A binder at this site on a Flavobacteriaceae 3-hydroxymyristoyl/3-hydroxydecanoyl-(acyl carrier protein) dehydratase has to satisfy a strand's backbone while covering neighbouring helices and loops, where greasy and charged side chains lie close together. Our 92-residue minibinder approaches with its third strand and first helix. All structures and binding effects described here are computed predictions, not laboratory measurements.

Target sequence: MMNSEKAYIDIKNYLPHLQPMLMVDAIEHICLERVLTHFEIKADCIFIEDNCLSASGLIENAAQTCSSISGQHYFDKEPSAESQGNPGILGFISSIKKITIHKLPEIGTKIQTEANLVAQVQMPEYSICTLKVTAYHLDTLFLEGEMNLFLQKN

Starting binder: FKVTPEDRNYSGVKVKGLRKTDLGYIARHEALDADGNVAQEMEFVANLSPEEMPMIGADIILKLLEDAGKEPSAELIKLPNGDYLVIIKVKN

Modelled complex:
């Protein structure tokens, strides 16, 4: 079923600590190594400047997309993962590596943001994930970069 | 190296090394905690004006504070060495 009419996953269940300014409309796909979100840029968004999503807003959308991987109680609720502490997992963006913004999307654009896990350091009580993130619409790339996500199990 | 949600008491942002590259301007942003120590660092490259680049990190902090019900403001100061300091103040 390609991008079916099925309701998208509610993003609020995947972000540790309520993000006071949710910049993701829905998760289109999520698994252990990848998350894909979308967000429609509307005029009432708090990050609008000059009819575009500002650089700050685009970065926040990317950060929330990366963070949502920490909240995943895996898309299919894998039985072998029953031991994981689902809504109790805390994830924070620990640092933002080089972020390149090529262009700012205009109001009305529905951007897609993809984060891919490219490295992970696993420790007994926490892990540090490096995610590569891109934000785009059709053939237009708006943002690319890397973020480190600190994951702590409750 | 740890970052917690409670460290959102940022007092400002130091912006270092602003320069033009083939991809636009690059700058390093250091978010300062309430004591003035670096709590988080970020590096951005963007095809923005040199007036917009110093405010990227600070604008994120301002929006977070506004969402928390506070009334923040920021002052951008250009330093003699070409770096910037963004001072963040909160009024309730």
């Amino acid at each position: 079923m390609m991008n079916s009419e099925k309701a998208y996953i509610d993003i609020k269940n995947y972000l540790p600590h309520l993000q006071p300014m949710l910049m993701v409309d829905a998760i289109e796909h999520i698994c252990l190594e990848r998350v894909l979100t979308h967000f429609e840029i509307k005029a009432d968004c708090i990050f609008i400047e000059d009819n575009c999503l500002s650089a700050s807003g685009l970065i926040e959308n990317a950060a929330q997309t990366c963070s949502s991987i920490s909240g995943q109680h895996y898309f299919d609720k894998e039985p072998s993962a029953e031991s994981q502490g689902n809504p109790g997992i805390l994830g924070f963006i620990s640092s933002i590596k080089k972020i390149t913004i090529h262009k700012l999307p205009e109001i009305g654009t529905k951007i897609q943001t993809e984060a891919n896990l490219v490295a992970q350091v696993q420790m007994p009580e926490y892990s540090i994930c490096t995610l590569k993130v891109t934000a785009y619409h059709l053939d237009t790339l708006f943002l690319e970069g890397e973020m480190n996500l600190f994951l702590q199990k409750n | 190296f740890k970052v917690t949600p409670e460290d959102r008491n940022y007092s400002g942002v130091k912006v270092k090394g602003l320069r033009k590259t083939d991809l636009g301007y690059i700058a390093r942003h250091e978010a300062l905690d309430a004591d003035g120590n670096v709590a988080q660092e970020m590096e951005f490259v963007a095809n923005l004006s040199p007036e917009e680049m110093p405010m990227i990190g600070a604008d994120i902090i301002l929006k977070l504070l506004e969402d928390a019900g506070k009334e923040p403001s920021a002052e951008l100061i250009k330093l003699p060495n070409g770096d910037y300091l963004v001072i963040i103040k909160v009024k309730n």

Each mutant is made from, and compared with, the best design so far, and only improvements carry forward.

## Mutant 1: L64A

Leu64, on the binder's helix, rests against target Met21. Trimming it to alanine leaves predicted affinity about the same. Ala64 only grazes Met21, so this contact probably contributes little.

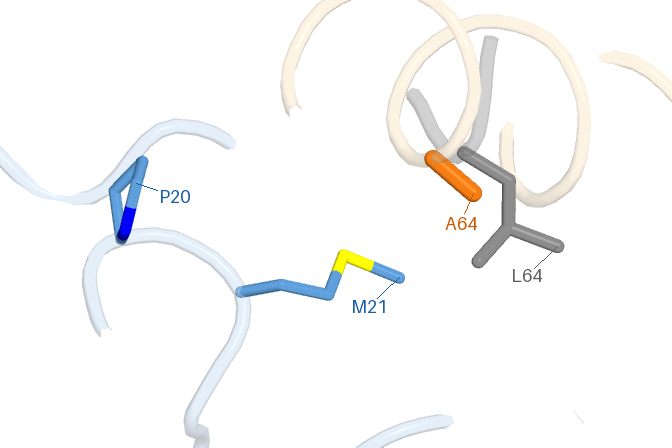
L64A beside target Pro20 and Met21, with the old side chain gray, the new one orange and target residues blue. Throughout, dashed lines are the polar contacts of just the one model drawn; the text follows the consensus of the predictions, so the two can differ.

## Mutant 2: E43S

Binder Glu43 pairs its backbone with that of target Ile99. With serine, predicted affinity is lower, and no reliable binding geometry emerges. The backbone contact doesn't explain this, since serine could make it too.

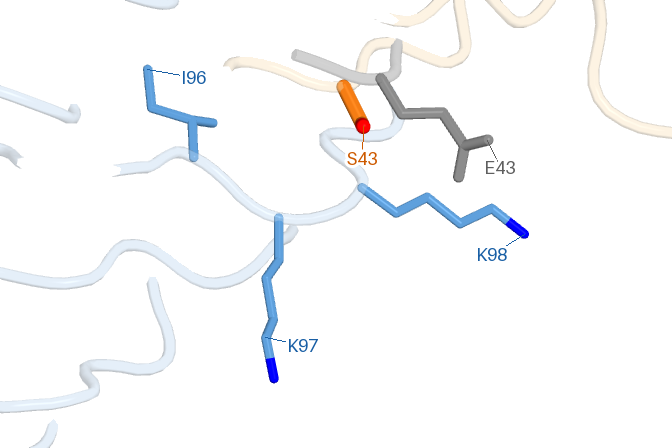
E43S near target Ile96, Lys97 and Lys98.

## Mutant 3: M42L

Met42, on the binder's strand, lies against target Ile96. Leucine is expected to reduce affinity. The binder's placement becomes uncertain; perhaps a branched side chain fits poorly where flexible methionine can adapt.

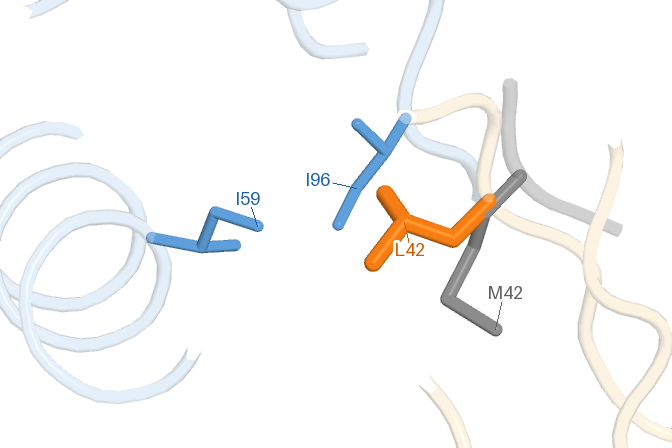
M42L laid onto the earlier pose, with target Ile59 and Ile96.

## Mutant 4: V45E

Binder Val45 touches target Lys98 and Thr100, while its backbone hydrogen-bonds to Ile99 and Ile101. Glutamate brings a large predicted gain and is kept. It preserves the backbone bonds and forms a salt bridge with Lys98, the likely source of the benefit. Binder Phe1 also picks up contacts with target Pro16 and Gly91.

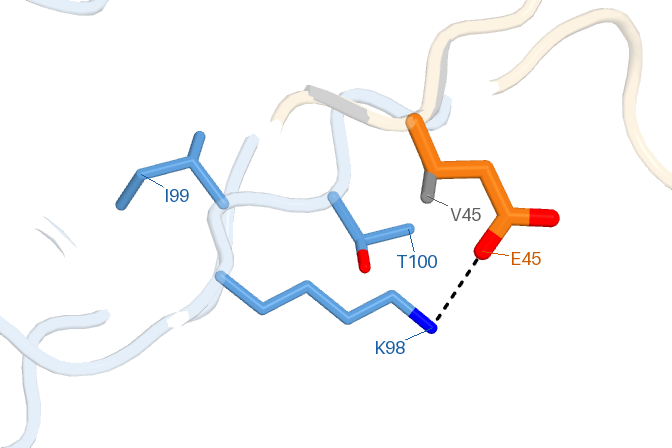
V45E alongside target Lys98, Ile99 and Thr100.

## Mutant 5: L64I

Binder Leu64, against target Met21, now becomes its isomer. Predicted affinity hardly moves. Isoleucine still reaches Met21, while binder Phe1 loses its new contacts, suggesting that they matter little.

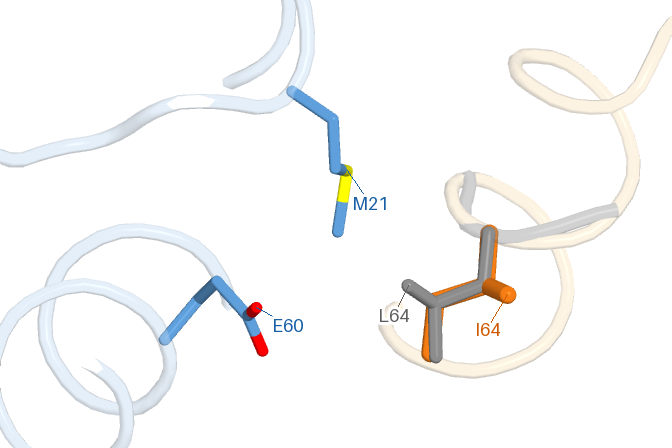
L64I with target Met21 and Glu60.

## Mutant 6: F44E

Phe44, on the binder's strand, nestles among target Ile59, Ile96 and Ile99. Glutamate is predicted to destabilize the complex severely, and the binder cannot be placed with confidence. Burying a carboxylate among three isoleucines would strip its water without offering a polar partner.

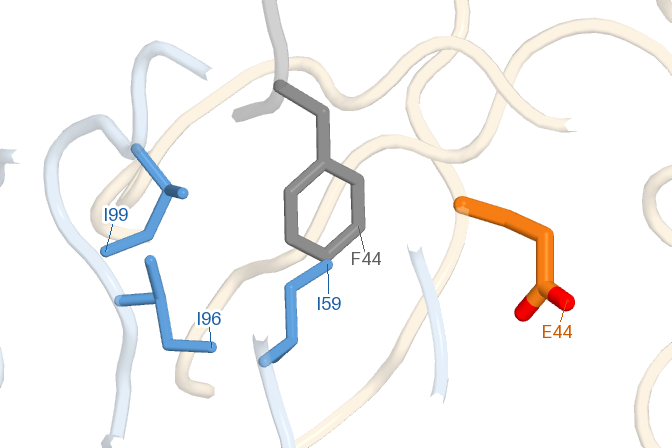
F44E laid onto the earlier pose, among target Ile59, Ile96 and Ile99.

## Mutant 7: K2S

Lys2, in the binder's N-terminal loop, touches target Leu90. Serine is expected to enhance affinity and carries forward. It merely brushes target Pro16, His17 and Ser67, and binder Phe1 lacks contact with target Gly91. A smaller residue may let the terminus settle, but the contacts give no clear explanation.

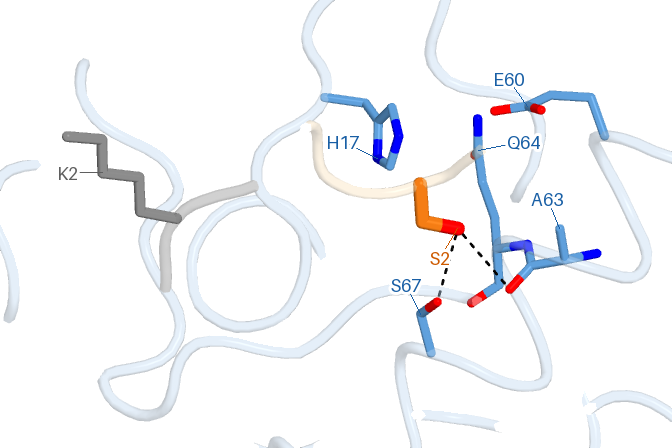
K2S, with the old binder laid onto the new pose, near target His17, Glu60, Ala63, Gln64 and Ser67.

## Mutant 8: N47V and D59M

Binder loop residue Asn47 hydrogen-bonds to the backbones of target Ile101 and His102. Asp59, on the binder's helix, hydrogen-bonds to target Ser56, close to the like-charged Glu49. Replacing both gives a large predicted loss.

Val47 keeps the Ile101 bond and touches His102 without bonding to it, while Met59 scarcely reaches Ser56. Packing also shifts at binder Glu45, Ala46 and Ile56. The lost hydrogen bonds are plausible causes, but neither mutation can be singled out.

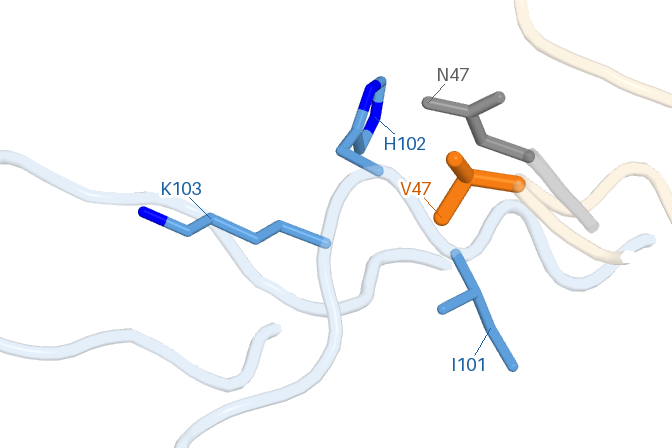
N47V beside target Ile101, His102 and Lys103.

## Mutant 9: D59L and L64I

These mutations replace binder Asp59, bonded to target Ser56, and binder Leu64, against target Met21. Predicted affinity is far lower, with no dependable pose. Since L64I alone is neutral in an earlier background, suspicion falls on Leu59, whose side chain, like methionine's, is a poor partner for a serine hydroxyl.

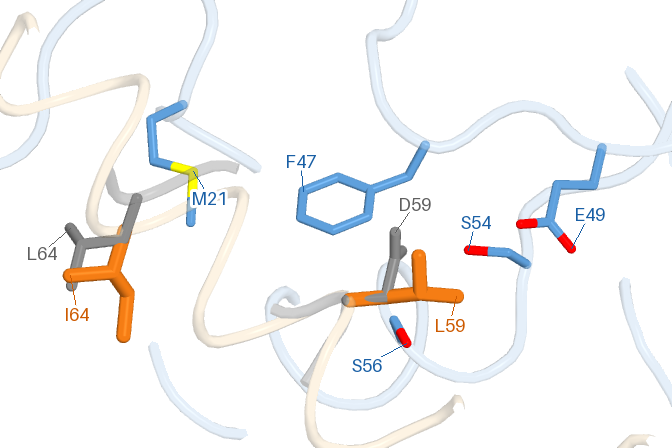
D59L and L64I laid onto the earlier pose, with target Met21, Phe47, Glu49, Ser54 and Ser56.

## Mutant 10: E41K

Binder Glu41 makes a backbone hydrogen bond with target Ile96. Reversing its charge has no appreciable effect on predicted affinity. The bond persists, so this position appears to work through its main chain.

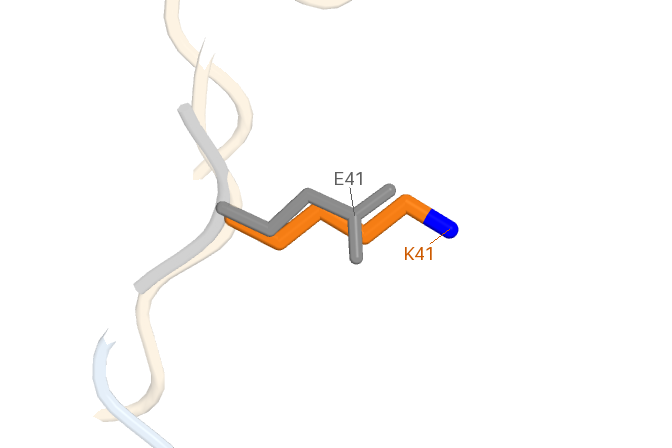
E41K, with no target residue close enough to draw.

## Mutant 11: E45D

Binder Glu45 forms the salt bridge with target Lys98. Shortening it yields neither a predicted gain nor a loss. Aspartate retains the bridge and backbone bonds, so charge seems more important than length. Binder Ala46 gains contact with target Ile101, while binder Glu43 and Phe44 let go of target Ile96.

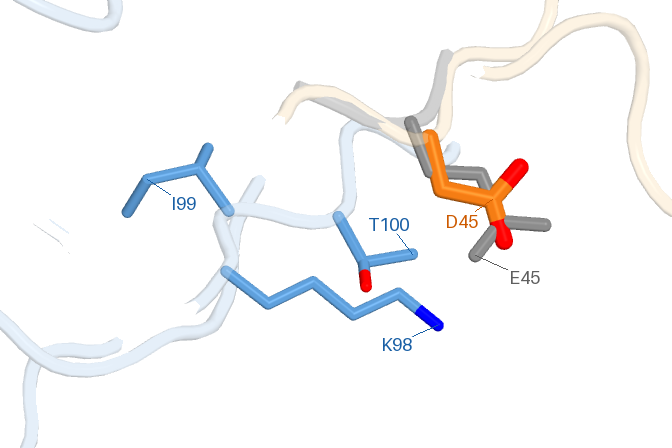
E45D alongside target Lys98, Ile99 and Thr100.

## Mutant 12: F1M

In the best design so far, Phe1 only skims target Glu60, Ala63 and Ile93. Methionine leaves predicted affinity level. It touches target Pro16 and Ser67, with a backbone hydrogen bond to the latter, and binder Ser2 bonds to target Glu60. Such contacts may be worth little on a mobile terminus.

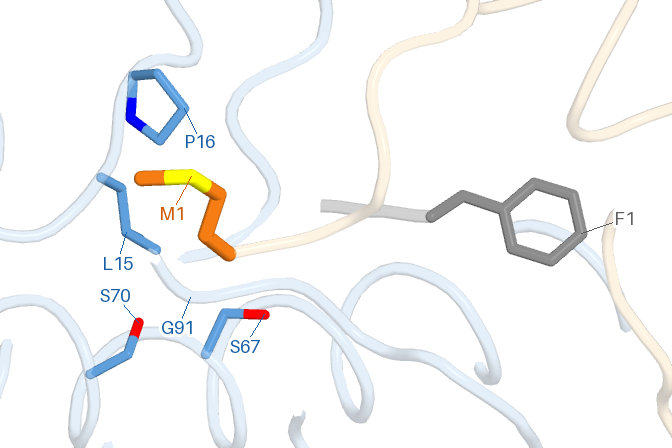
F1M, with the old binder laid onto the new pose, near target Leu15, Pro16, Ser67, Ser70 and Gly91.

## Mutant 13: D67F

Asp67, on the binder's helix, leans on target Met21. Phenylalanine is predicted to destabilize the complex. The ring reaches both Pro20 and Met21 of the target, but binder Lys63 loses its Met21 contact, so the bulk may disturb neighbouring packing.

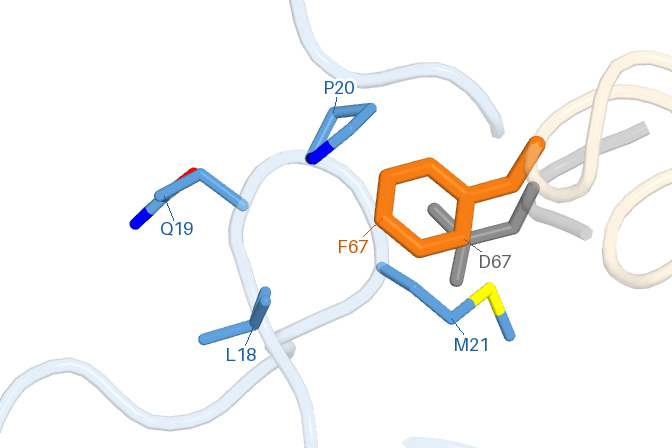
D67F beside target Leu18, Gln19, Pro20 and Met21.

## Mutant 14: V3I

Binder Val3 sits against target Pro16 and Gly91. With isoleucine, predicted affinity is similar. Ile3 makes no lasting target contact, again suggesting that packing by this loop is dispensable.

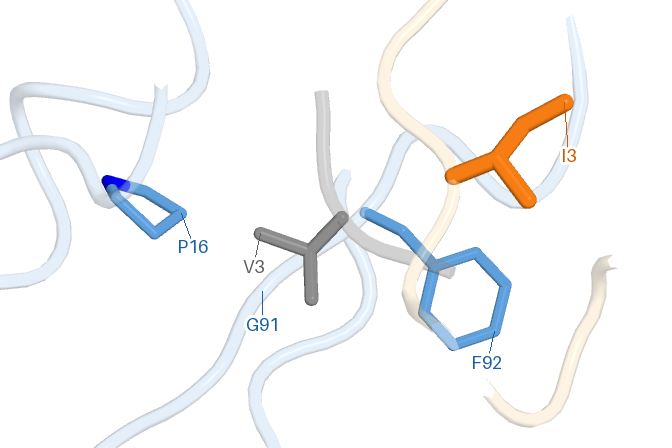
V3I near target Pro16, Gly91 and Phe92.

## Mutant 15: S2A

Binder Ser2 lightly contacts target Pro16, His17 and Ser67. Removing its hydroxyl is expected to leave affinity much as it is. Ala2 makes a backbone hydrogen bond to target His17 and touches Ala63 and Gln64. Small size may be what serine and alanine both offer over lysine.

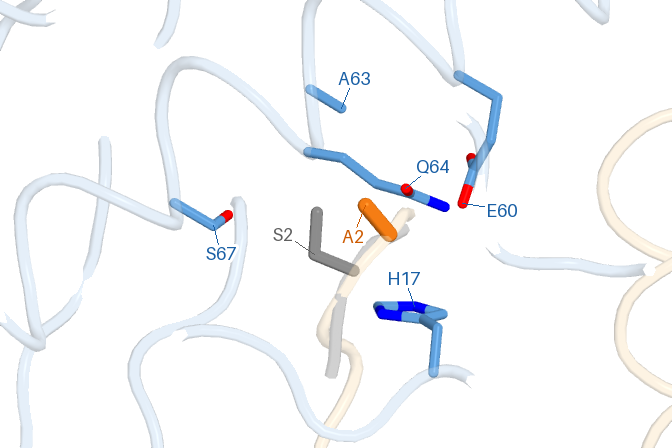
S2A with target His17, Glu60, Ala63, Gln64 and Ser67.

## Mutant 16: F44V and E52K

Binder Phe44 contacts target Ile59, Ile96 and Ile99, whereas Glu52, on the binder's helix, currently has no steady partner. Together, the mutations are predicted to stabilize the complex, and both are kept.

Lys52 forms salt bridges with target Glu49 and Asp50, and binder Asp59 no longer sits close to Glu49. Val44 touches only Ile59, which binder Met42 now also reaches, and a backbone bond from binder Glu43 moves from target Ile96 to Lys97. Charge pairing is an attractive explanation, with valine preserving a nonpolar surface, but neither mutation is tested alone.

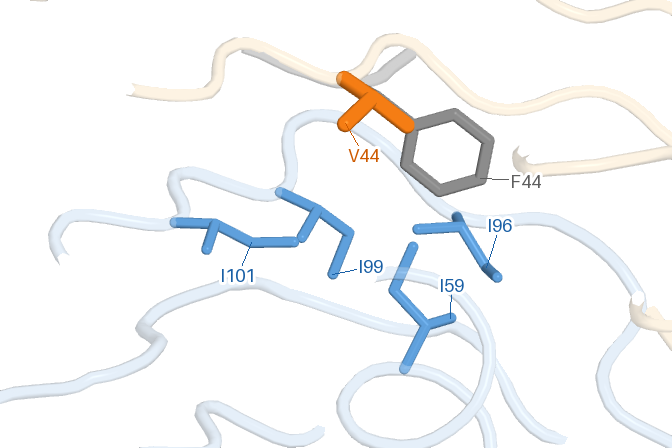
F44V among target Ile59, Ile96, Ile99 and Ile101.

## Mutant 17: P5I

Binder loop residue Pro5 has no persistent target contact. Isoleucine makes little difference to predicted affinity, probably because it finds no partner either. The bond between binder Glu43 and target Lys97 disappears without evident cost.

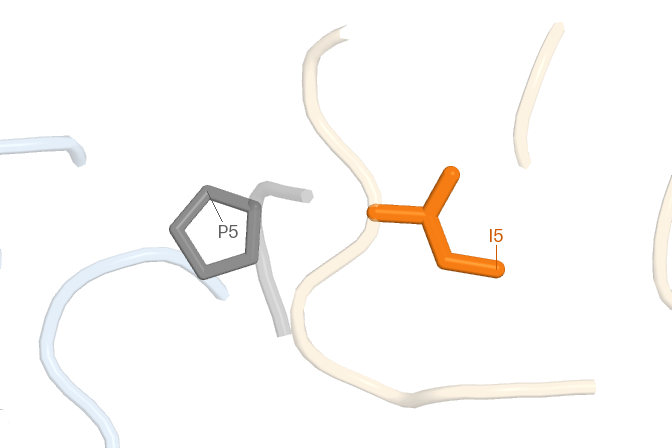
P5I, with the old binder laid onto the new pose and no target residue near enough to draw.

## Mutant 18: D67A

Binder Asp67, against target Met21, is cut back to alanine. Predicted affinity holds steady. Ala67 touches target Pro20 and Met21, as phenylalanine does, suggesting that the ring's problem is bulk rather than the missing charge.

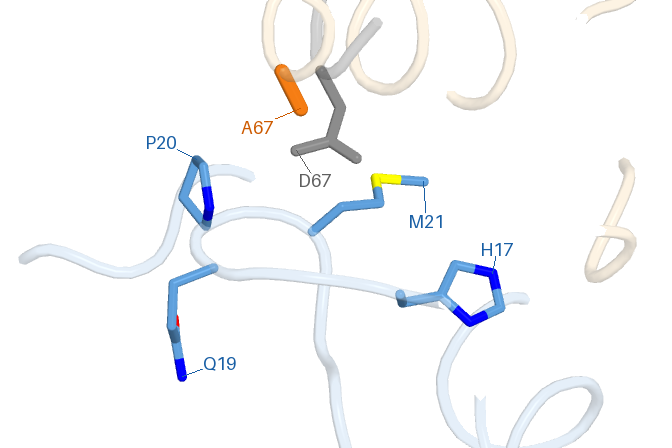
D67A beside target His17, Gln19, Pro20 and Met21.

## What this target wants

The best design overall carries K2S, F44V, V45E and E52K. Its predicted affinity is far higher than the starting binder's, and its interface is confidently modelled.

Final binder: FSVTPEDRNYSGVKVKGLRKTDLGYIARHEALDADGNVAQEMEVEANLSPEKMPMIGADIILKLLEDAGKEPSAELIKLPNGDYLVIIKVKN

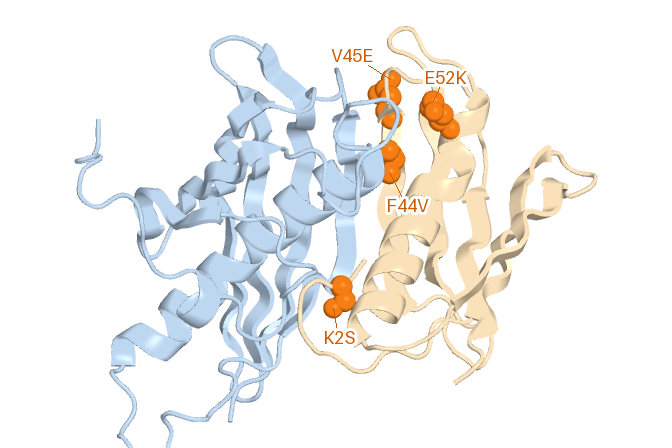
The final complex, with the target pale blue, the binder pale orange and side chains that differ from the start as orange spheres.

The predictions favor a binder whose residues 41 to 47 pair their backbone with the target strand from Ile96 to Ile101. Nonpolar side chains should face the target's isoleucines: methionine rather than leucine at binder position 42, and valine or phenylalanine at 44. Around this core, they favor complementary charges, with an acid at binder 45 for target Lys98 and, judged only together with Val44, lysine at 52 for target Glu49 and Asp50.

Elsewhere on the binder, they favor a small residue at 2 and keeping Glu43, Asn47 and Asp59, although the last two are changed only in double mutants. Positions 1, 3, 5, 41 and 64 tolerate the substitutions tried. The changes to avoid are an acid at 44, a bulky ring at 67 and, probably, a greasy side chain at 59.